# Side-chain swaps in a minibinder against a heavy metal resistance protein

The target was a heavy metal resistance protein from Burkholderiales, possibly a single domain of the full protein.

Target sequence: MHPSILFTALLSGPILVTAPSAALAQHAAHHPSVAPERATPYAGMQGRDIKALSPQQVADLREGKGMSLALAAELNGFPGPSHVLELADALGLSAEQRARTQQLLEQMKAQARTLGAEVIAAEGRLDALFKEHRVSRDNLLAATLQVANAQGQLRAAHLEYHLSMSELLTARQIAVYNQLRGY

Its site was mostly helical, with adjoining loops, and mixed hydrophobic, polar and charged residues. The starting design was a 90-residue minibinder.

Starting sequence: MPKSLSDMSPSELDALLRRYRERMKARARRALRRLLRHGPDDPETQRMIRRLRRMLRDLDAEGANDNHHGPHHAAASHSSSDFADLFDDW

Predicted complex (target, then binder):
Amino acid sequence: MHPSILFTALLSGPILVTAPSAALAQHAAHHPSVAPERATPYAGMQGRDIKALSPQQVADLREGKGMSLALAAELNGFPGPSHVLELADALGLSAEQRARTQQLLEQMKAQARTLGAEVIAAEGRLDALFKEHRVSRDNLLAATLQVANAQGQLRAAHLEYHLSMSELLTARQIAVYNQLRGY
Amino acid sequence: MPKSLSDMSPSELDALLRRYRERMKARARRALRRLLRHGPDDPETQRMIRRLRRMLRDLDAEGANDNHHGPHHAAASHSSSDFADLFDDW
Repeated sequence: MHPSILFTALLSGPILVTAPSAALAQHAAHHPSVAPERATPYAGMQGRDIKALSPQQVADLREGKGMSLALAAELNGFPGPSHVLELADALGLSAEQRARTQQLLEQMKAQARTLGAEVIAAEGRLDALFKEHRVSRDNLLAATLQVANAQGQLRAAHLEYHLSMSELLTARQIAVYNQLRGY
Repeated sequence: MPKSLSDMSPSELDALLRRYRERMKARARRALRRLLRHGPDDPETQRMIRRLRRMLRDLDAEGANDNHHGPHHAAASHSSSDFADLFDDW
């Protein structure tokens, strides 16, 4: 399991704050190195297959990554199956709870991959209307609503498994889960 | 841009795992104190107390093992729970 974002918090915090020397302040005030040329917004993105999705976003959608879609549940006391399974011993999951949690995790992964592909397809259809100069006001509305619906279904799928997980756990298991997650 | 786990040097990975273990120990101690002071006296609470104490012992043992292992072995010996805060996916 390698979701990645916590590396930034762990690796960057103490190193970045501590260097206000007169030499550093002088360099900061005089930015004399060749600064990167300021890109206009979106410059370089015109080569994407789907202009609104980065290659990383496409990969994350295909792999069923969480993409922060369940934070409304996770950070408001509704644990998700992945981290519950990782903490299963500390939470004292019964054998039945553990088996059910694994099942929820596998179902969530499979559904997220399926729905992620639908988000990619909906964005691809919207992009094609513009690329092929076929867009009209009517088909633009229909295509954007298809994107919004696909995005909504993907988010709802992630959130639904947090509901199912929370129904499986006791209140004490949820409380300890939140403590161990640092919430 | 932060480094991925695969791009870390052995010493960078060791420092990351050490910080992770210390945070997890602090959280586990906090959860344990709350159960001891305020938890009901029932079998579920007693099981959770025992499990948190075991978690603390296991995290202490992993820290001691890092003093006797290379960074490559340390990465191979750690469970996914050692990285839980590093992975927010799903």

On the target, the site included stretches from Gly64 to Gly92 and from Thr170 to Gly182, together with residues around Met108 and His158. All structures and binding outcomes described here were computed, and none was measured. Each mutant carried one swap and was compared with the best design so far, from which it was made.

## Mutant 1: p.Glu44Gln

The swap p.Glu44Gln gave a worse predicted binder. In helix 2 of the binder, Glu44 had formed a hydrogen bond to target Thr170 and a salt bridge with target Arg172, lying against both. With glutamine there, the binder could not be placed reliably on the target.

Glutamine is about the size of glutamate and can still form hydrogen bonds, but it is neutral. The missing negative charge was therefore the likely cause, and Glu44 was kept.

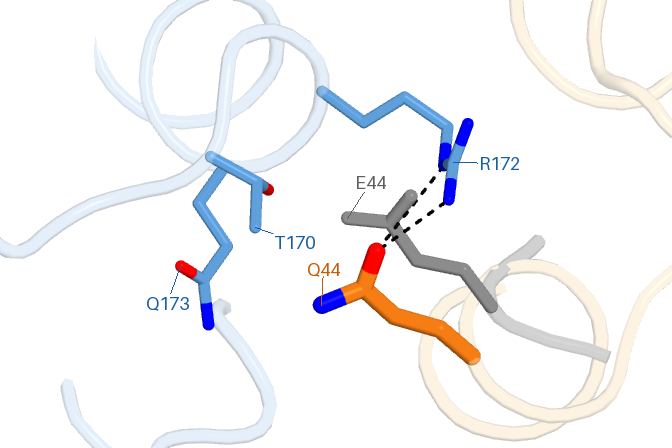
The p.Glu44Gln swap near target Thr170, Arg172 and Gln173, with the old side chain in gray, the new one in orange and target residues in blue. These views use one predicted model apiece and draw its polar contacts as dashes; the description keeps to bonds found in a majority of the models.

## Mutant 2: p.Arg51Asn

The predicted effect of p.Arg51Asn on binding was positive. Arg51, in binder helix 2, had rested on target Asp89, Ala90 and Gly92, forming a salt bridge with the aspartate. Asparagine still touched the first two and made a hydrogen bond to the backbone of target Asp89.

The binder also shifted: its Asp88 gained a backbone hydrogen bond to target His83, while its Asp85 lost a salt bridge with target Arg181. A short amide may have seated the helix well enough to outweigh the lost charge pairs. This mutant became the best design so far.

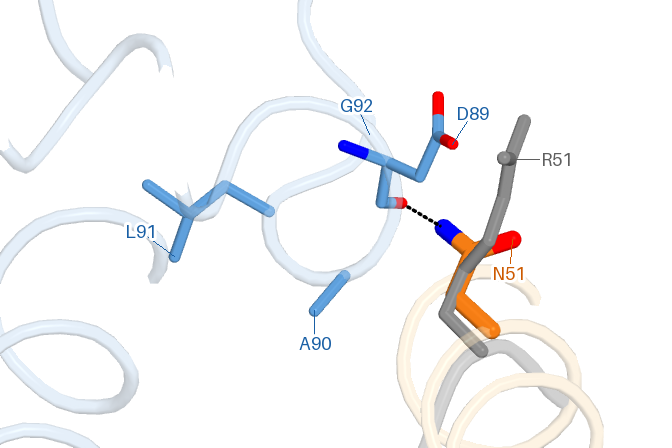
The p.Arg51Asn swap beside target Asp89, Ala90, Leu91 and Gly92.

## Mutant 3: p.Ser4Arg

Binding was modelled for p.Ser4Arg, which neither helped nor hurt. In this loop near the binder's amino terminus, neither serine nor arginine held a consistent contact with the target, although the pose moved. The added charge apparently found no partner, and the swap was not kept.

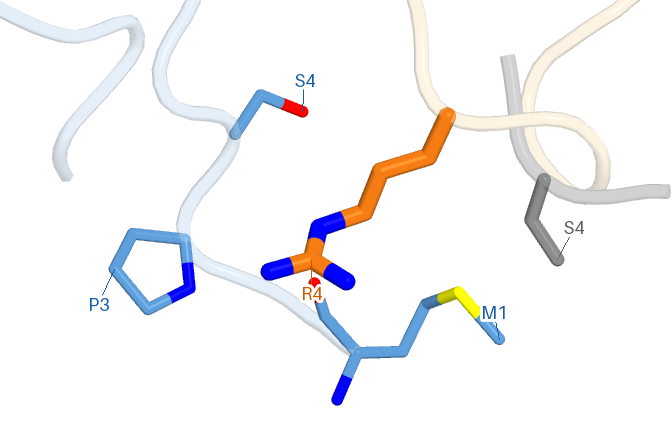
The binder's p.Ser4Arg swap, shown with the target's Met1, Pro3 and Ser4.

## Mutant 4: p.Glu44Lys

Introduced into the binder, p.Glu44Lys gave a predicted affinity that was severely compromised. Binder Glu44 had been bonded to target Thr170 and paired with target Arg172, whereas the lysine mutant yielded no trustworthy arrangement of the complex.

Reversing the charge probably replaced attraction to the arginine with repulsion. That reading agreed with the glutamine result, where merely removing the charge had been harmful. Glutamate stayed.

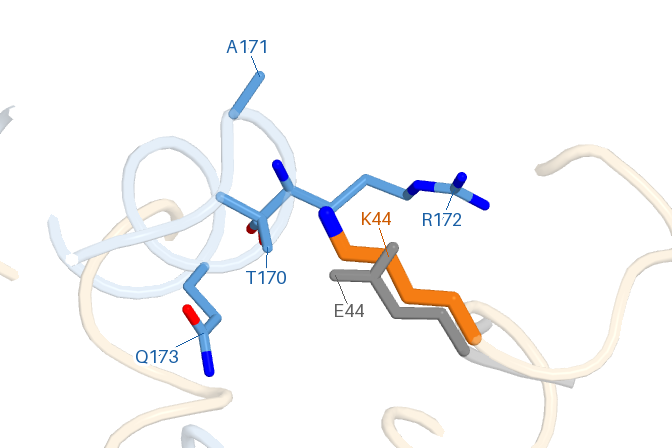
The p.Glu44Lys mutant laid onto the earlier design's pose, near target Thr170, Ala171, Arg172 and Gln173.

## Mutant 5: p.Pro2Ile

Mutant p.Pro2Ile was predicted to be affinity-preserving. Exchanging proline for isoleucine frees the backbone and adds a branched hydrophobic group, but neither residue steadily engaged the target from this binder loop. The pose changed without evident benefit, so Pro2 was retained.

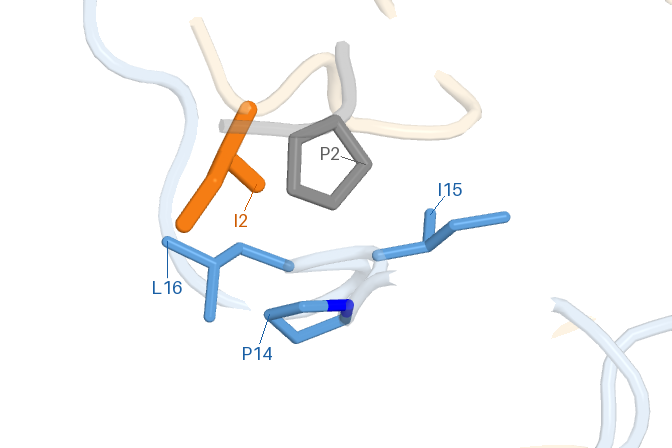
The p.Pro2Ile swap, with the old binder laid onto the new pose, near target Pro14, Ile15 and Leu16.

## Mutant 6: p.Arg27Asn

The swap p.Arg27Asn produced a better predicted binder. From binder helix 1, Arg27 had lain across target Leu180, Arg181 and Gly182. Asparagine confined itself to Leu180, touching it and hydrogen bonding to its backbone, as the binder settled into a new position.

The gain may have come from that bond, from removing a positive charge beside target Arg181, or from both. As at binder position 51, a short amide had found a backbone partner that a long arginine had not. Asn27 was carried forward with Asn51.

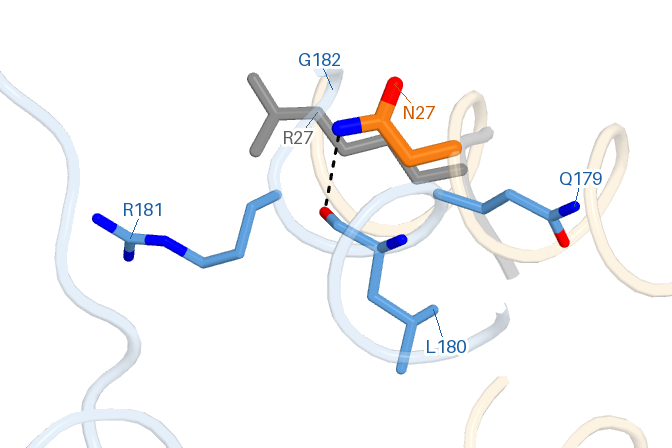
The p.Arg27Asn swap beside target Gln179, Leu180, Arg181 and Gly182.

## Mutant 7: p.Pro40Asp

The computed effect of p.Pro40Asp on binding was neutral. Pro40, in a binder loop, had only grazed target Arg172, and aspartate did no more. The pose shifted and binder Met48 came against target Leu91, with no net gain.

An acid near an arginine does not guarantee a salt bridge, because the groups must also meet at a suitable distance and angle. None formed here, and proline remained.

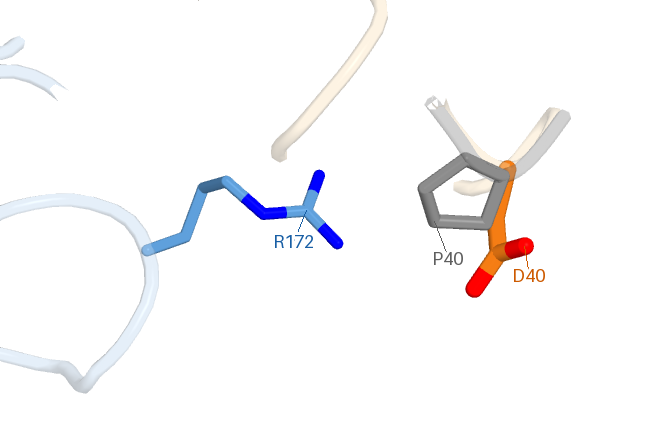
The p.Pro40Asp swap near target Arg172.

## Mutant 8: p.Trp90Ser

When binding was modelled for p.Trp90Ser, the swap proved neither a help nor a hindrance. Trp90, at the end of the binder's terminal loop, had contacted target Gly64, Lys65, Ser82, Leu105, Met108 and Lys109. Serine kept the packing against Met108, and its backbone hydrogen bonded to that of target Ser82.

Nearby, binder Asp85 gained a salt bridge with target Lys65, while binder Asp89 touched target Gly66 and bonded to the backbone of target Ala70. These additions may have offset the loss of the large ring. The swap was not adopted.

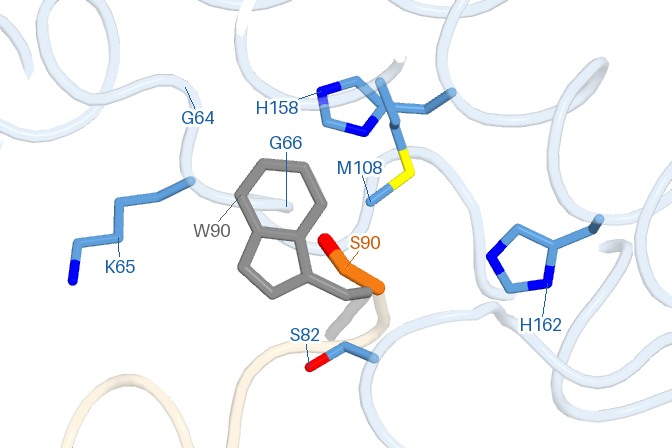
The p.Trp90Ser swap among target Gly64, Lys65, Gly66, Ser82, Met108, His158 and His162.

## Mutant 9: p.Met48Leu

Placed in the binder, p.Met48Leu improved the predicted affinity. Met48, in binder helix 2, had sat against target Arg172, Gln173 and Val176. Leucine kept Arg172 and Val176 but exchanged the polar Gln173 for the hydrophobic target Leu91.

Branched and less flexible than methionine, leucine plausibly fitted this nonpolar patch more snugly. Binder Glu44 also regained packing against target Thr170, and binder Trp90 gained a hydrogen bond to the backbone of target Gly64. Leu48 joined the two asparagines in the best design so far.

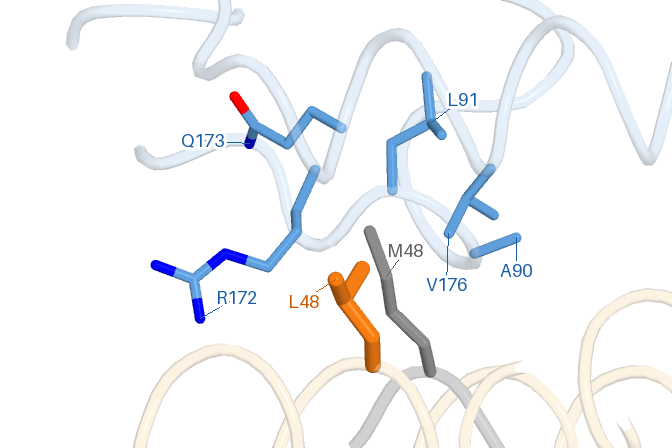
The p.Met48Leu swap among target Ala90, Leu91, Arg172, Gln173 and Val176.

## Mutant 10: p.Asp42Lys

Mutant p.Asp42Lys was predicted to be strongly affinity-lowering. Asp42, in the binder loop preceding helix 2, had formed a salt bridge with target Arg172. With lysine, no dependable binding pose emerged.

Binder Asp42 and Glu44 shared this arginine, and lysine at either position was very damaging. The cluster of opposite charges thus appeared to anchor the interface. Asp42 was kept.

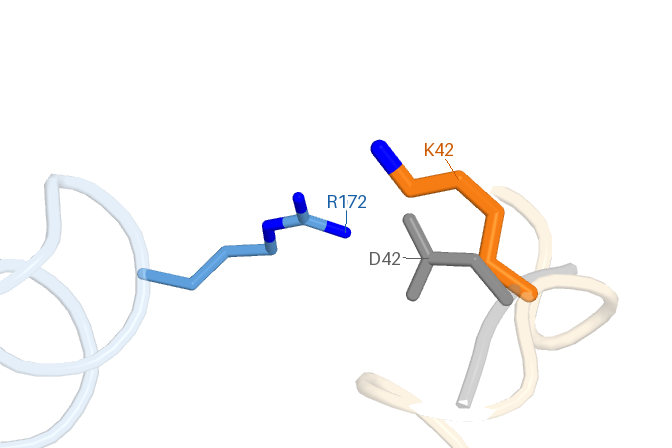
The p.Asp42Lys mutant laid onto the earlier design's pose, beside target Arg172.

## Mutant 11: p.Asp85Arg

The swap p.Asp85Arg brought essentially no change in predicted binding. Asp85, in binder helix 4, had only brushed target Ser82 and His83, and arginine made similarly faint contact with target Glu86. Binder Asp88 and Trp90 lost their hydrogen bonds to the backbone of target Gly66 and Gly64, respectively, at no clear cost.

This charge reversal was probably tolerated because binder Asp85, unlike Asp42, had no salt bridge to lose in this design. The swap was set aside.

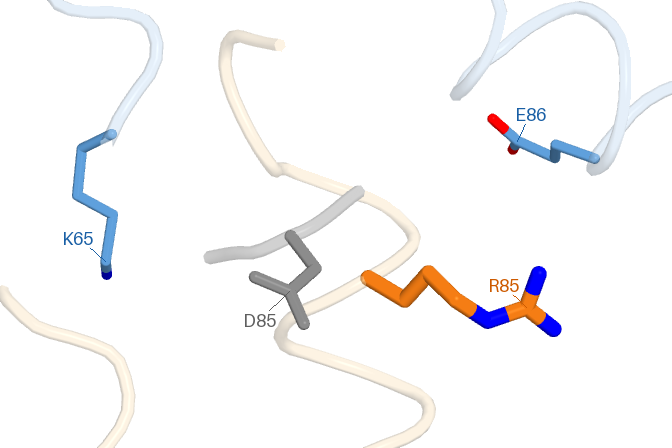
The p.Asp85Arg swap near target Lys65 and Glu86.

## Mutant 12: p.Ser4Arg

The expected effect of p.Ser4Arg on binding was again neutral, now in a binder that also carried Asn27 and Leu48. Serine had lacked a stable partner, whereas arginine, in a shifted pose, touched target Gln56 and hydrogen bonded to it. Binder Trp90 meanwhile lost its packing against target Gly64.

A new bond from a terminal loop may be worth little when it competes with water and restrains a mobile side chain. Serine stayed in the binder.

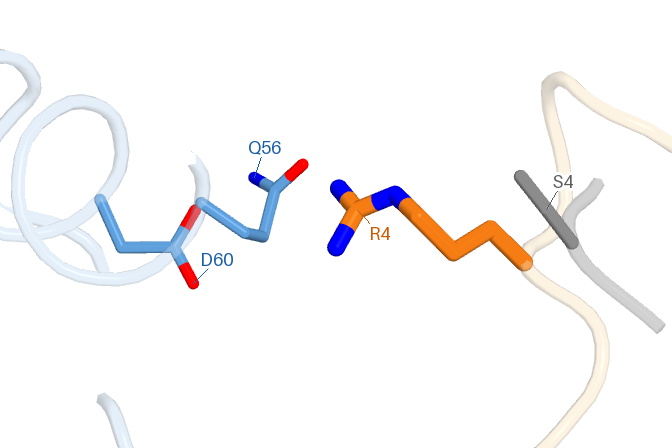
The p.Ser4Arg swap near target Gln56 and Asp60.

## Mutant 13: p.Glu44Asp

Binding was modelled for p.Glu44Asp, and the swap hurt it. The hydrogen bond from binder Glu44 to target Thr170 and its salt bridge with target Arg172 both disappeared, leaving aspartate in only marginal contact with the arginine. Binder Pro40 also lost touch with that arginine, although binder Asn51 gained packing against target Asp89.

Aspartate keeps the charge but is one methylene group shorter. Taken with the glutamine and lysine mutants, this suggested that the position needed reach as well as negative charge. Glu44 was retained.

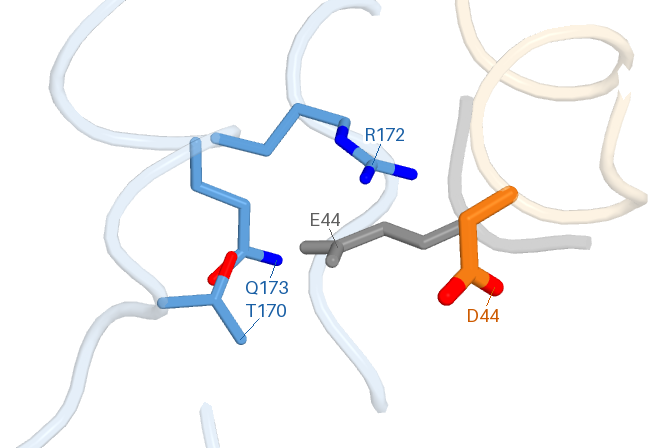
The p.Glu44Asp swap near target Thr170, Arg172 and Gln173.

## Mutant 14: p.Ser79Gln

With p.Ser79Gln in the binder, the computed affinity was conserved. Neither serine nor the longer glutamine made lasting contact with the target from this loop. One polar side chain presumably served as well as another away from the interface, and the swap was dropped.

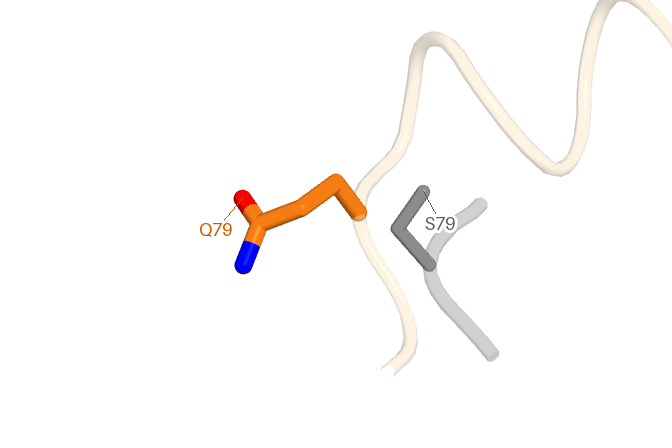
The p.Ser79Gln swap, with the old binder laid onto the new pose and no target residue close enough to draw.

## Mutant 15: p.Trp90Asn

Mutant p.Trp90Asn was classed by the predictions as affinity-preserving. Like the binder's terminal tryptophan, asparagine bonded to the backbones of target Gly64 and Ser82 and touched target Met108. It gave up packing against target Gly64, Lys65, Leu105 and Lys109 but added a hydrogen bond to target His158.

Binder Asp89 gained bonds to the backbones of target Leu69 and Ala70, and binder Asn51 came against the target's Asp89. As with serine, new polar contacts seemed to compensate for the missing ring. Trp90 remained.

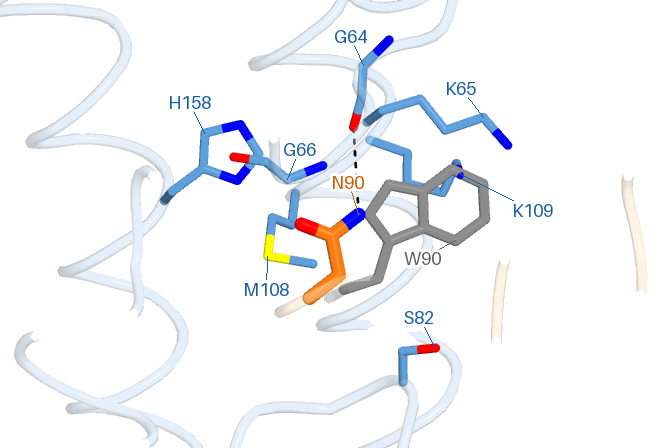
The p.Trp90Asn swap among target Gly64, Lys65, Gly66, Ser82, Met108, Lys109 and His158.

## The best design overall

The best design was mutant 9, which combined p.Arg51Asn, p.Arg27Asn and p.Met48Leu. It was predicted to bind far better than the starting design, and its interface was modelled with confidence.

Final sequence: MPKSLSDMSPSELDALLRRYRERMKANARRALRRLLRHGPDDPETQRLIRNLRRMLRDLDAEGANDNHHGPHHAAASHSSSDFADLFDDW

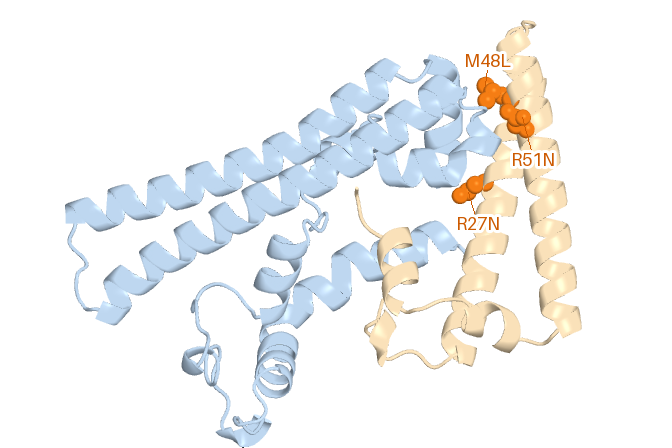
The whole final complex, with the target in pale blue, the binder in pale orange and the side chains that differ from the start as orange spheres.

## What this target wanted from a binder

The predictions favored acidic side chains around target Arg172: aspartate at binder position 42 and glutamate at 44, where the longer acid also reached target Thr170. Beside them, they preferred leucine to methionine at binder position 48, against target Leu91 and Val176. At binder positions 27 and 51 they preferred asparagine to arginine, with the amides bonding to the backbones of target Leu180 and Asp89.

Binder Met24, Leu52 and Met55 gathered on target Leu180, while binder Tyr20 and Thr45 hydrogen bonded to target Glu86 and Arg172, respectively. None was swapped, so their importance remained untested. Binder position 90 accepted either tryptophan or a small polar residue, and the swaps at 2, 4, 40, 79 and 85 offered no clear gain.

The changes to avoid, according to the predictions, were neutralizing or shortening binder Glu44 and, above all, placing a positive side chain such as lysine at binder position 42 or 44, facing target Arg172.